# An antibody Fv against a Pseudomonas xanthosomatis DUF7668 domain

The binder covered a surface of helices and neighboring loops on a DUF7668 domain-containing protein from Pseudomonas xanthosomatis. Aromatic and aliphatic side chains lay there among charged ones, many of them acidic.

Target sequence: MTIPNKTIDEIRELIAALSTWDFSTIAQKNWQGRTVTADLERVMLEYGGTFTPPPNNFFDYAECYDLEGGAGCLIEVPLWTIEAGKSDLVITIDFDNTSKSVCINDLRVP

Starting Fv: VH: QVQLVETGGGLVQPGGSLRLSCEASEITSDFGPATWVRQAPGKGLEWVSLILTFGDTYLSDSLKGRFTVSRDNSKNTMNLEMNSLRAGDTAVYYCARLVKEGNYPVWVWGQGTTVTVSS VL: AIQLTQSPSSLSASVGDRVTITCQATHDVNRHLNWYQQKPGKAPKLLIYDATNLHTGVPSRFSGSGFGTTFTFTISSLQPEDIATYFCHQRYDFKMIFGPGTKVEIK

Predicted complex (target, then binder):
């Protein structure tokens, strides 16, 4: 499915907040979804490196996996570090097509 | 620039208790994770504990049950409660905290506070 | 759990000498390996982060290299103020893991 530009901008803000340890914004925006903030922190601390906000063209690297019945999609996006640029640490984001909302589904190295 | 100050060190008898505090020079919006690291005289650096942004805690296996770590985000402080102290706990205790420097999260260290456990 | 080793454990060199210290990790840490300097009675000071990057204000005579499990720290021309113990450091499993240190002295 086609992801609205407004949703892509929200995803950029979500990834920027995560990558800069701005968990107060993630909580305020209710972006944590089913994830526990402590688990996200542990994954990022264990991965290491110096995370940075994503580049302007970050969504060119996204993979979208449609859910049944047009309910939404899972969107996989890499995080960026200053050391490596694009990393192999991937955030999975739930997009709900009814509400047009996003939240974090998972954060891992596939 | 954020600076960290540790307090609460001193001389204590074996079996005693002590509470260390770490205070940041300014409140940051991030309230990032924070850690204690200690260094015995003439020895290397030993990780003690980590506390995450919203309070989840992790301690070195050898210190579980004797030490606890907590934070008060309203005062921008982190604390280390040390119980059942032993001579082997004699060290300089450093706090460190993840803060943003520009767009990058980096660890900032305090100057340390000395704990001496002696009869 | 990850362990770091360093070699040598200590060294003596003359002012102007090139000094090289090696750090080995038991697990692949990519380039996420830092170097700290610690002078007696002082907190550790970050010199190099993520293998190769000089921290702000660090003199250019300090450098780092490496990837994966083997890392090298170099002082290109040893100065008297460089007398210190040098540690490699890694964040692994959310813990701060330190090497045992290398003590550097002037002959």
């Amino acid at each position: 499915m086609t992801i609205p530009n407004k949703t892509i901008d929200e995803i950029r803000e979500l990834i920027a907040a995560l990558s800069t340890w701005d968990f107060s914004t993630i909580a305020q925006k209710n972006w944590q979804g089913r994830t526990v903030t402590a688990d996200l922190e542990r994954v990022m601390l264990e991965y290491g490196g110096t995370f940075t906000p994503p580049p302007n063209n970050f969504f060119d690297y996204a993979e979208c996996y449609d859910l049944e019945g047009g309910a939404g999609c899972l969107i996989e996006v890499p995080l960026w570090t200053i050391e490596a640029g694009k990393s192999d640490l991937v955030i999975t984001i739930d997009f709900d097509n009814t509400s047009k909302s996003v939240c974090i589904n998972d954060l891992r190295v596939p | 620039q954020v600076q960290l100050v540790e307090t609460g060190g001193g001389l204590v008898q074996p079996g005693g208790s002590l509470r260390l505090s770490c205070e940041a020079s300014e409140i940051t919006s991030d309230f990032g994770p924070a850690t204690w690291v200690r260094q015995a005289p003439g020895k290397g650096l030993e990780w003690v504990s980590l506390i995450l942004t919203f309070g989840d805690t992790y301690l070195s296996d050898s210190l579980k049950g004797r030490f606890t770590v907590s934070r008060d985000n309203s005062k921008n402080t982190m604390n280390l409660e040390m119980n059942s102290l032993r001579a082997g706990d004699t060290a300089v205790y450093y706090c460190a905290r993840l803060v943003k420097e520009g767009n990058y999260p980096v660890w900032v260290w305090g100057q340390g506070t000395t704990v001496t456990v002696s009869s | 759990a990850i362990q770091l080793t360093q070699s040598p454990s200590s060294l003596s060199a003359s002012v102007g000498d090139r000094v090289t210290i090696t750090c080995q990790a038991t697990h692949d840490v990519n380039r996420h390996l830092n170097w700290y300097q610690q002078k007696p009675g002082k907190a550790p000071k970050l010199l190099i982060y993520d293998a190769t990057n000089l921290h702000t204000g660090v003199p250019s005579r300090f450098s780092g290299s490496g990837f994966g499990t083997t890392f090298t720290f170099t002082i290109s021309s040893l100065q008297p103020e460089d007398i210190a113990t040098y540690f490699c450091h890694q964040r692994y499993d959310f813990k701060m893991i330190f090497g045992p240190g290398t003590k550097v002295e002037i002959k």

All structures and shifts in binding were computed, and none was checked by experiment. Binder residues are labeled heavy or light and numbered sequentially along each chain; residues without a chain label belong to the target. Each design was compared with the incumbent, the best design up to that point.

## 1. Heavy L98Y

Predicted affinity rose sharply with heavy L98Y, and this design became the incumbent. Both leucine and tyrosine at this CDR-H3 position lay against target W21, but the aromatic ring may have fitted the indole better. Elsewhere, heavy T53 gained contact with F23, light R31 with V109 and light Y49 with Y47. Heavy D56 left A38, and heavy Y58 lost its hydrogen bond to R42.

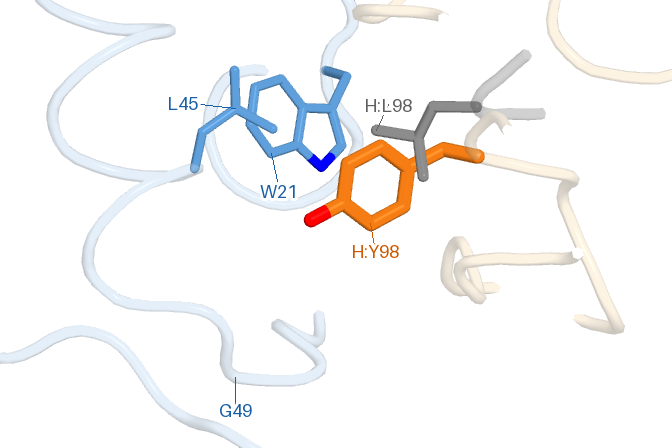
Heavy L98Y with target W21, L45 and G49, showing the old side chain in gray, the new in orange and target residues in blue. Dashes in these pictures mark polar contacts in a single prediction; a bond that most other predictions lack is treated as absent in the text.

## 2. Heavy L52F

Heavy L52F was strongly disfavored by the calculation. The CDR-H2 leucine had rested against target A38 and E41, whereas the phenylalanine design could not be placed reliably. A rigid ring probably did not match the space beside this helix.

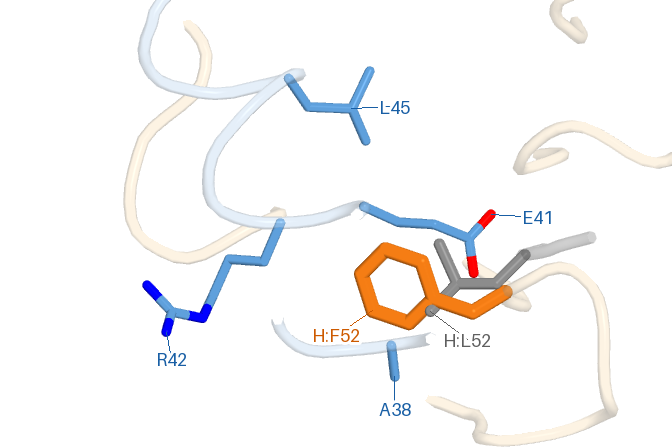
Heavy L52F with target A38, E41, R42 and L45.

## 3. Heavy G32K

With heavy G32K, the modelled interface deteriorated badly. The CDR-H1 glycine had only grazed target W21 and E41, and lysine left the binding pose uncertain despite the nearby acid. The loop may have needed glycine's small size or backbone freedom.

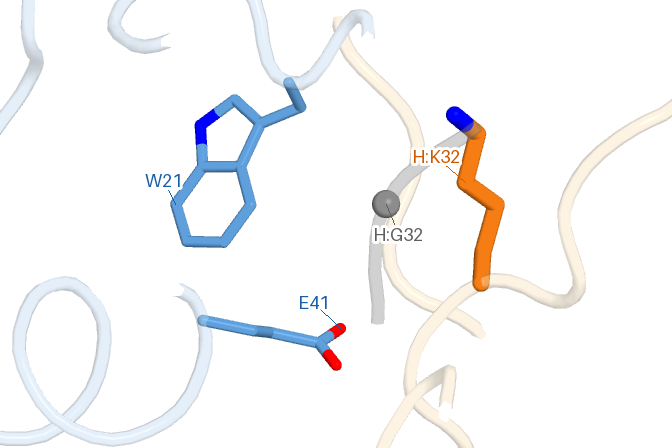
Heavy G32K beside target W21 and E41.

## 4. Light H32K

Light H32K made binding much less likely, by the model. The CDR-L1 histidine had been in marginal contact with target E46. Lysine could in principle pair with that glutamate, but no dependable pose emerged, so the cause remained unclear.

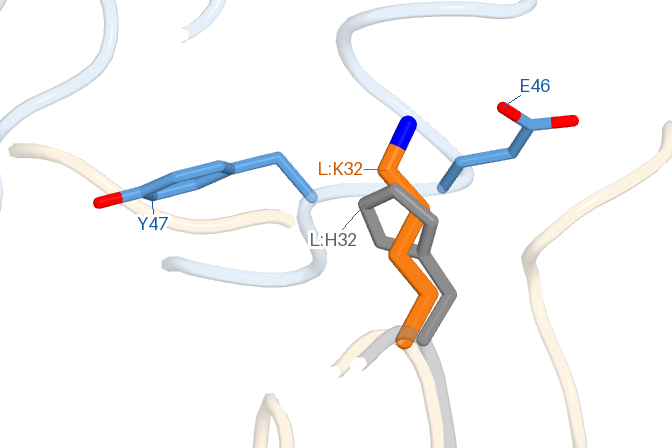
Light H32K, laid onto the earlier design's pose, with target E46 and Y47.

## 5. Heavy N103F

Predicted affinity fell steeply with heavy N103F. The CDR-H3 asparagine had touched target P53, while phenylalanine found no consistent partner. Contacts of heavy Y104 with T50, heavy T53 with F23 and light R31 with V109 also disappeared, suggesting that the bulky ring disturbed how the Fv sat.

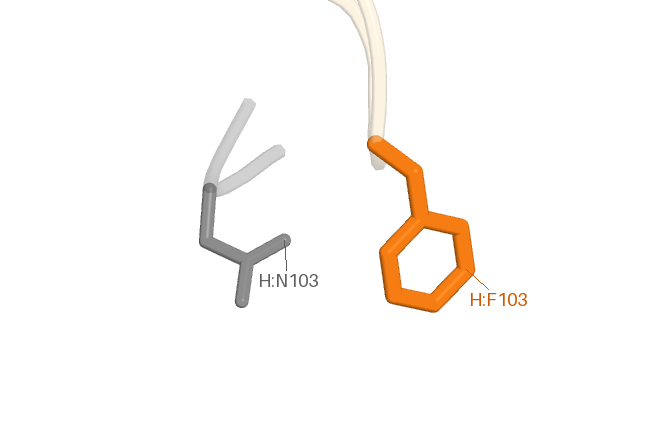
Heavy N103F, with the old binder laid onto the new pose and no target residue close enough to draw.

## 6. Light F94D

For light F94D, predicted affinity decreased greatly. The CDR-L3 phenylalanine had covered target A38 and R42; with aspartate, the model settled on no trustworthy arrangement. Nonpolar coverage of this helix apparently mattered more than a possible charge pair with the arginine.

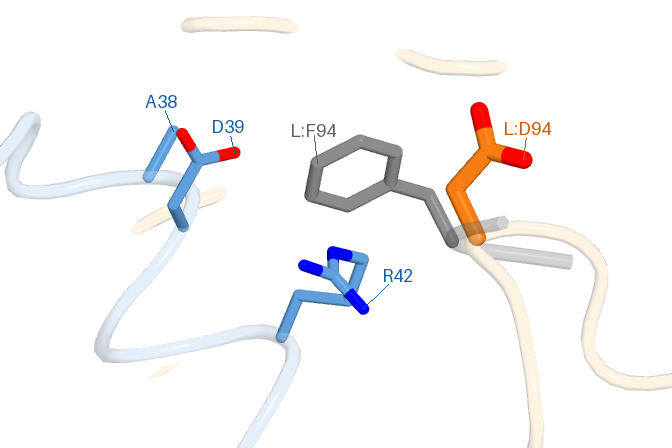
Light F94D, laid onto the earlier design's pose, with target A38, D39 and R42.

## 7. Heavy L52I

The calculation strongly disfavored heavy L52I. Isoleucine kept leucine's size and hydrophobicity, yet the fit against target A38 and E41 gave way to an unreliable pose. Together with the phenylalanine result, this suggested a need for leucine's particular shape.

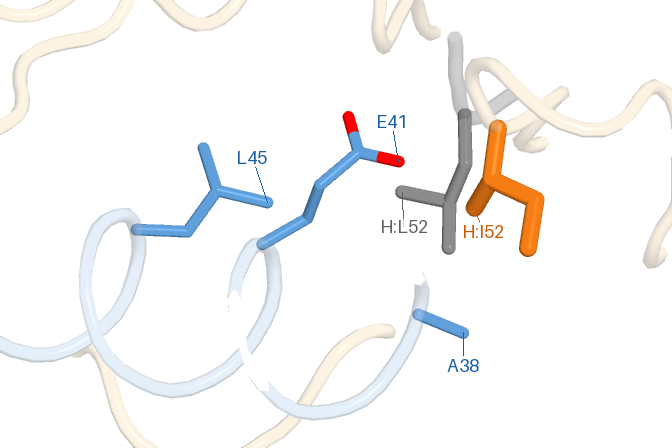
Heavy L52I, laid onto the earlier design's pose, with target A38, E41 and L45.

## 8. Heavy G32V

Heavy G32V left the Fv far less likely to bind, by the model. Like lysine, valine in place of the glycine near target W21 and E41 produced no convincing pose. The two differ in charge and length, so adding a side chain at all may have been the problem.

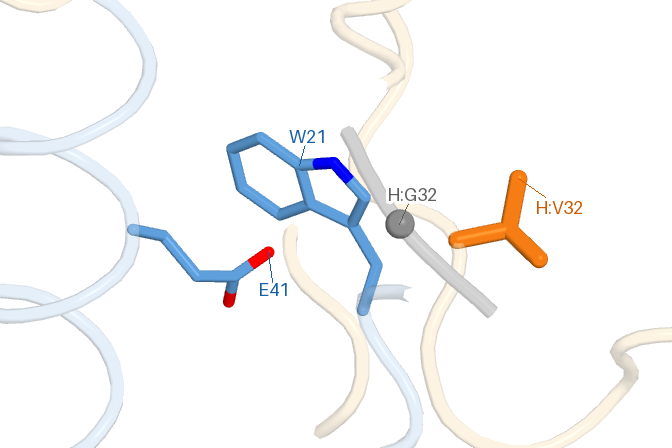
Heavy G32V, laid onto the earlier design's pose, with target W21 and E41.

## 9. Heavy T53V

The modelled interface deteriorated severely with heavy T53V. This CDR-H2 threonine had touched target F23 and hydrogen-bonded to E41 through both backbone and side chain. Valine, similar in shape but lacking the hydroxyl, held no stable contact, and the Fv took a different pose. The hydroxyl probably helped anchor the loop to E41.

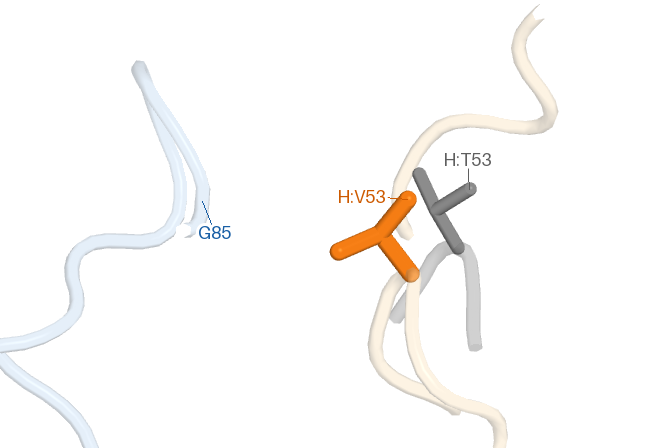
Heavy T53V, with the old binder laid onto the new pose, near target G85.

## 10. Light D93S

Predicted affinity decreased with light D93S. The CDR-L3 aspartate had brushed target E46, and serine only skimmed R42 and E46, so removing an acid near an acid brought no benefit. Heavy D30 also came close to the like-charged target D22, although the contacts did not clearly explain the loss.

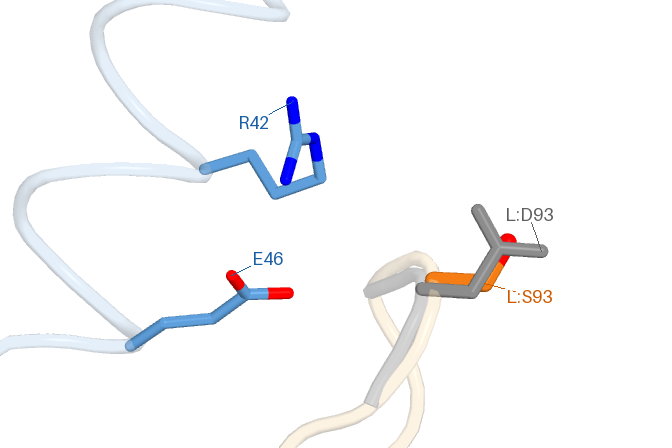
Light D93S with target R42 and E46.

## 11. Light D50Y

Light D50Y left predicted affinity about the same and was not carried forward. The CDR-L2 aspartate had scarcely reached target E46 and Y47, whereas tyrosine settled against Y47 and V109. Light R31 lost its own contact with V109, so gain and loss may have canceled.

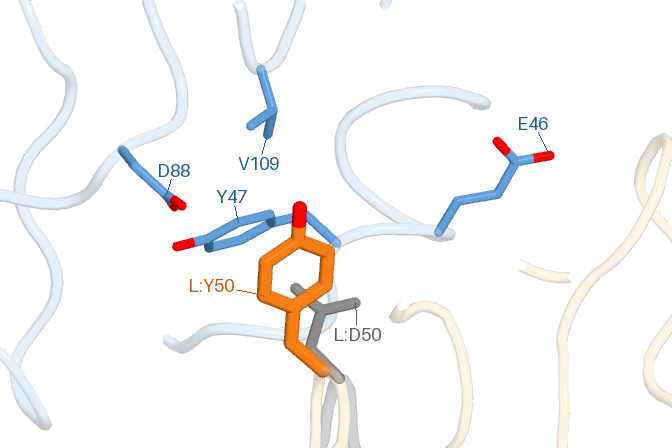
Light D50Y with target E46, Y47, D88 and V109.

## 12. Heavy F54L

Heavy F54L was favored by the calculation and joined heavy L98Y in the incumbent. The CDR-H2 phenylalanine had spanned target F23, S24 and T37, while leucine kept only F23. The smaller, more flexible side chain may have sat more comfortably, but the contacts alone did not account for the gain.

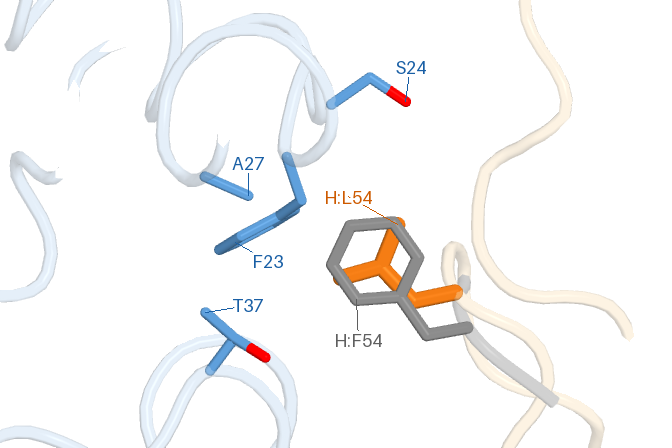
Heavy F54L with target F23, S24, A27 and T37.

## 13. Heavy D30N

With heavy D30N, the modelled interface neither improved nor deteriorated appreciably, and the incumbent stayed. The CDR-H1 aspartate had lightly touched target T20; the neutral asparagine lay against D22. That contact apparently added little.

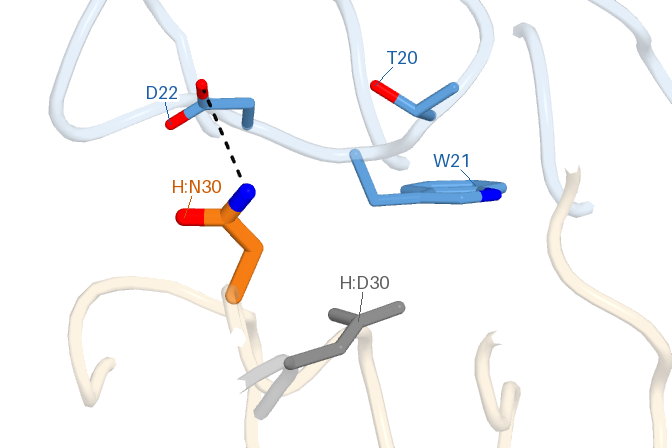
Heavy D30N with target T20, W21 and D22.

## 14. Heavy D30E

Predicted affinity also held steady with heavy D30E, which was not kept. Where aspartate had just reached target T20, the longer glutamate brought its negative charge near D22. Since amide and acid fared alike, this position seemed peripheral and tolerant of either.

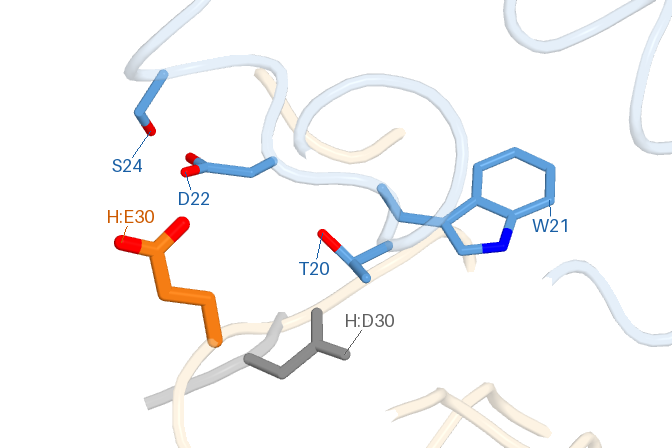
Heavy D30E with target T20, W21, D22 and S24.

## 15. Light H32K

Light H32K, now made on the incumbent carrying heavy F54L, again caused a large fall in predicted affinity. Histidine had hardly met target E46, and this time lysine hydrogen-bonded to its backbone. Heavy Y58 gained contact and a hydrogen bond with R42, and heavy Y104 reached P53. However, light R31 lost V109, and light Y49 lost Y47 and G48. In both backgrounds, lysine may have upset the seating of the light chain.

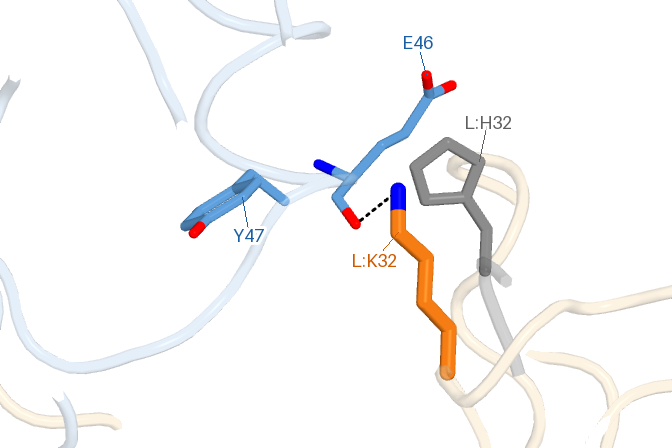
Light H32K with target E46 and Y47.

## The final design

The best design carried heavy L98Y and heavy F54L. Its interface was modelled with confidence, and its predicted affinity was far above that of the starting Fv.

Final Fv: VH: QVQLVETGGGLVQPGGSLRLSCEASEITSDFGPATWVRQAPGKGLEWVSLILTLGDTYLSDSLKGRFTVSRDNSKNTMNLEMNSLRAGDTAVYYCARYVKEGNYPVWVWGQGTTVTVSS VL: AIQLTQSPSSLSASVGDRVTITCQATHDVNRHLNWYQQKPGKAPKLLIYDATNLHTGVPSRFSGSGFGTTFTFTISSLQPEDIATYFCHQRYDFKMIFGPGTKVEIK

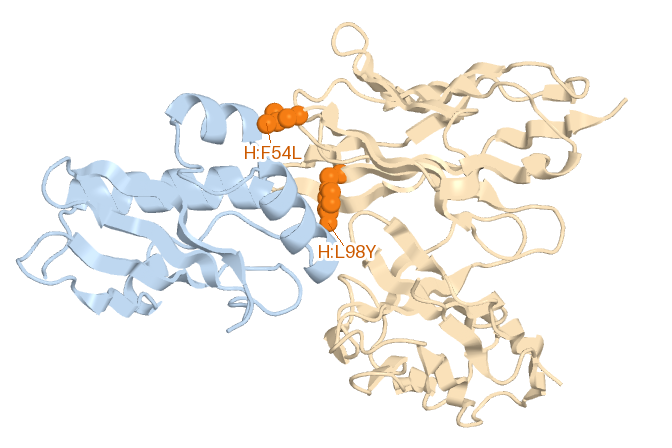
The final complex, with the target in pale blue, the binder in pale orange and side chains that differ from the start as orange spheres.

## What the predictions favored against this target

The predictions favored hydrophobic coverage of target W21, with tyrosine at heavy 98 alongside heavy P33 and P105, and leucine over phenylalanine at heavy 54 against F23. Along the helix bearing A38, E41 and R42, they favored leucine at heavy 52, the threonine hydroxyl at heavy 53 and an aromatic ring at light 94.

Other contacts in the final model were never tested by a change. Heavy Y104 lay against T50, T52 and I82, heavy L50 against L45, and light R91 against L45 and E46. Light R31 formed a salt bridge with D88, the framework residue light Y49 covered Y47 to G49, and light H55 and T56 hydrogen-bonded to T50 and E83, respectively.

The calculation disfavored replacing heavy G32 with lysine or valine, reshaping heavy L52, removing the hydroxyl of heavy T53 and putting phenylalanine at heavy 103. It also disfavored lysine at light 32, aspartate at light 94 and, less strongly, serine at light 93. Heavy 30 and light 50 tolerated the changes tried without benefit. Overall, the predictions favored a close fit of shape over opposite charges placed near the target's charged residues.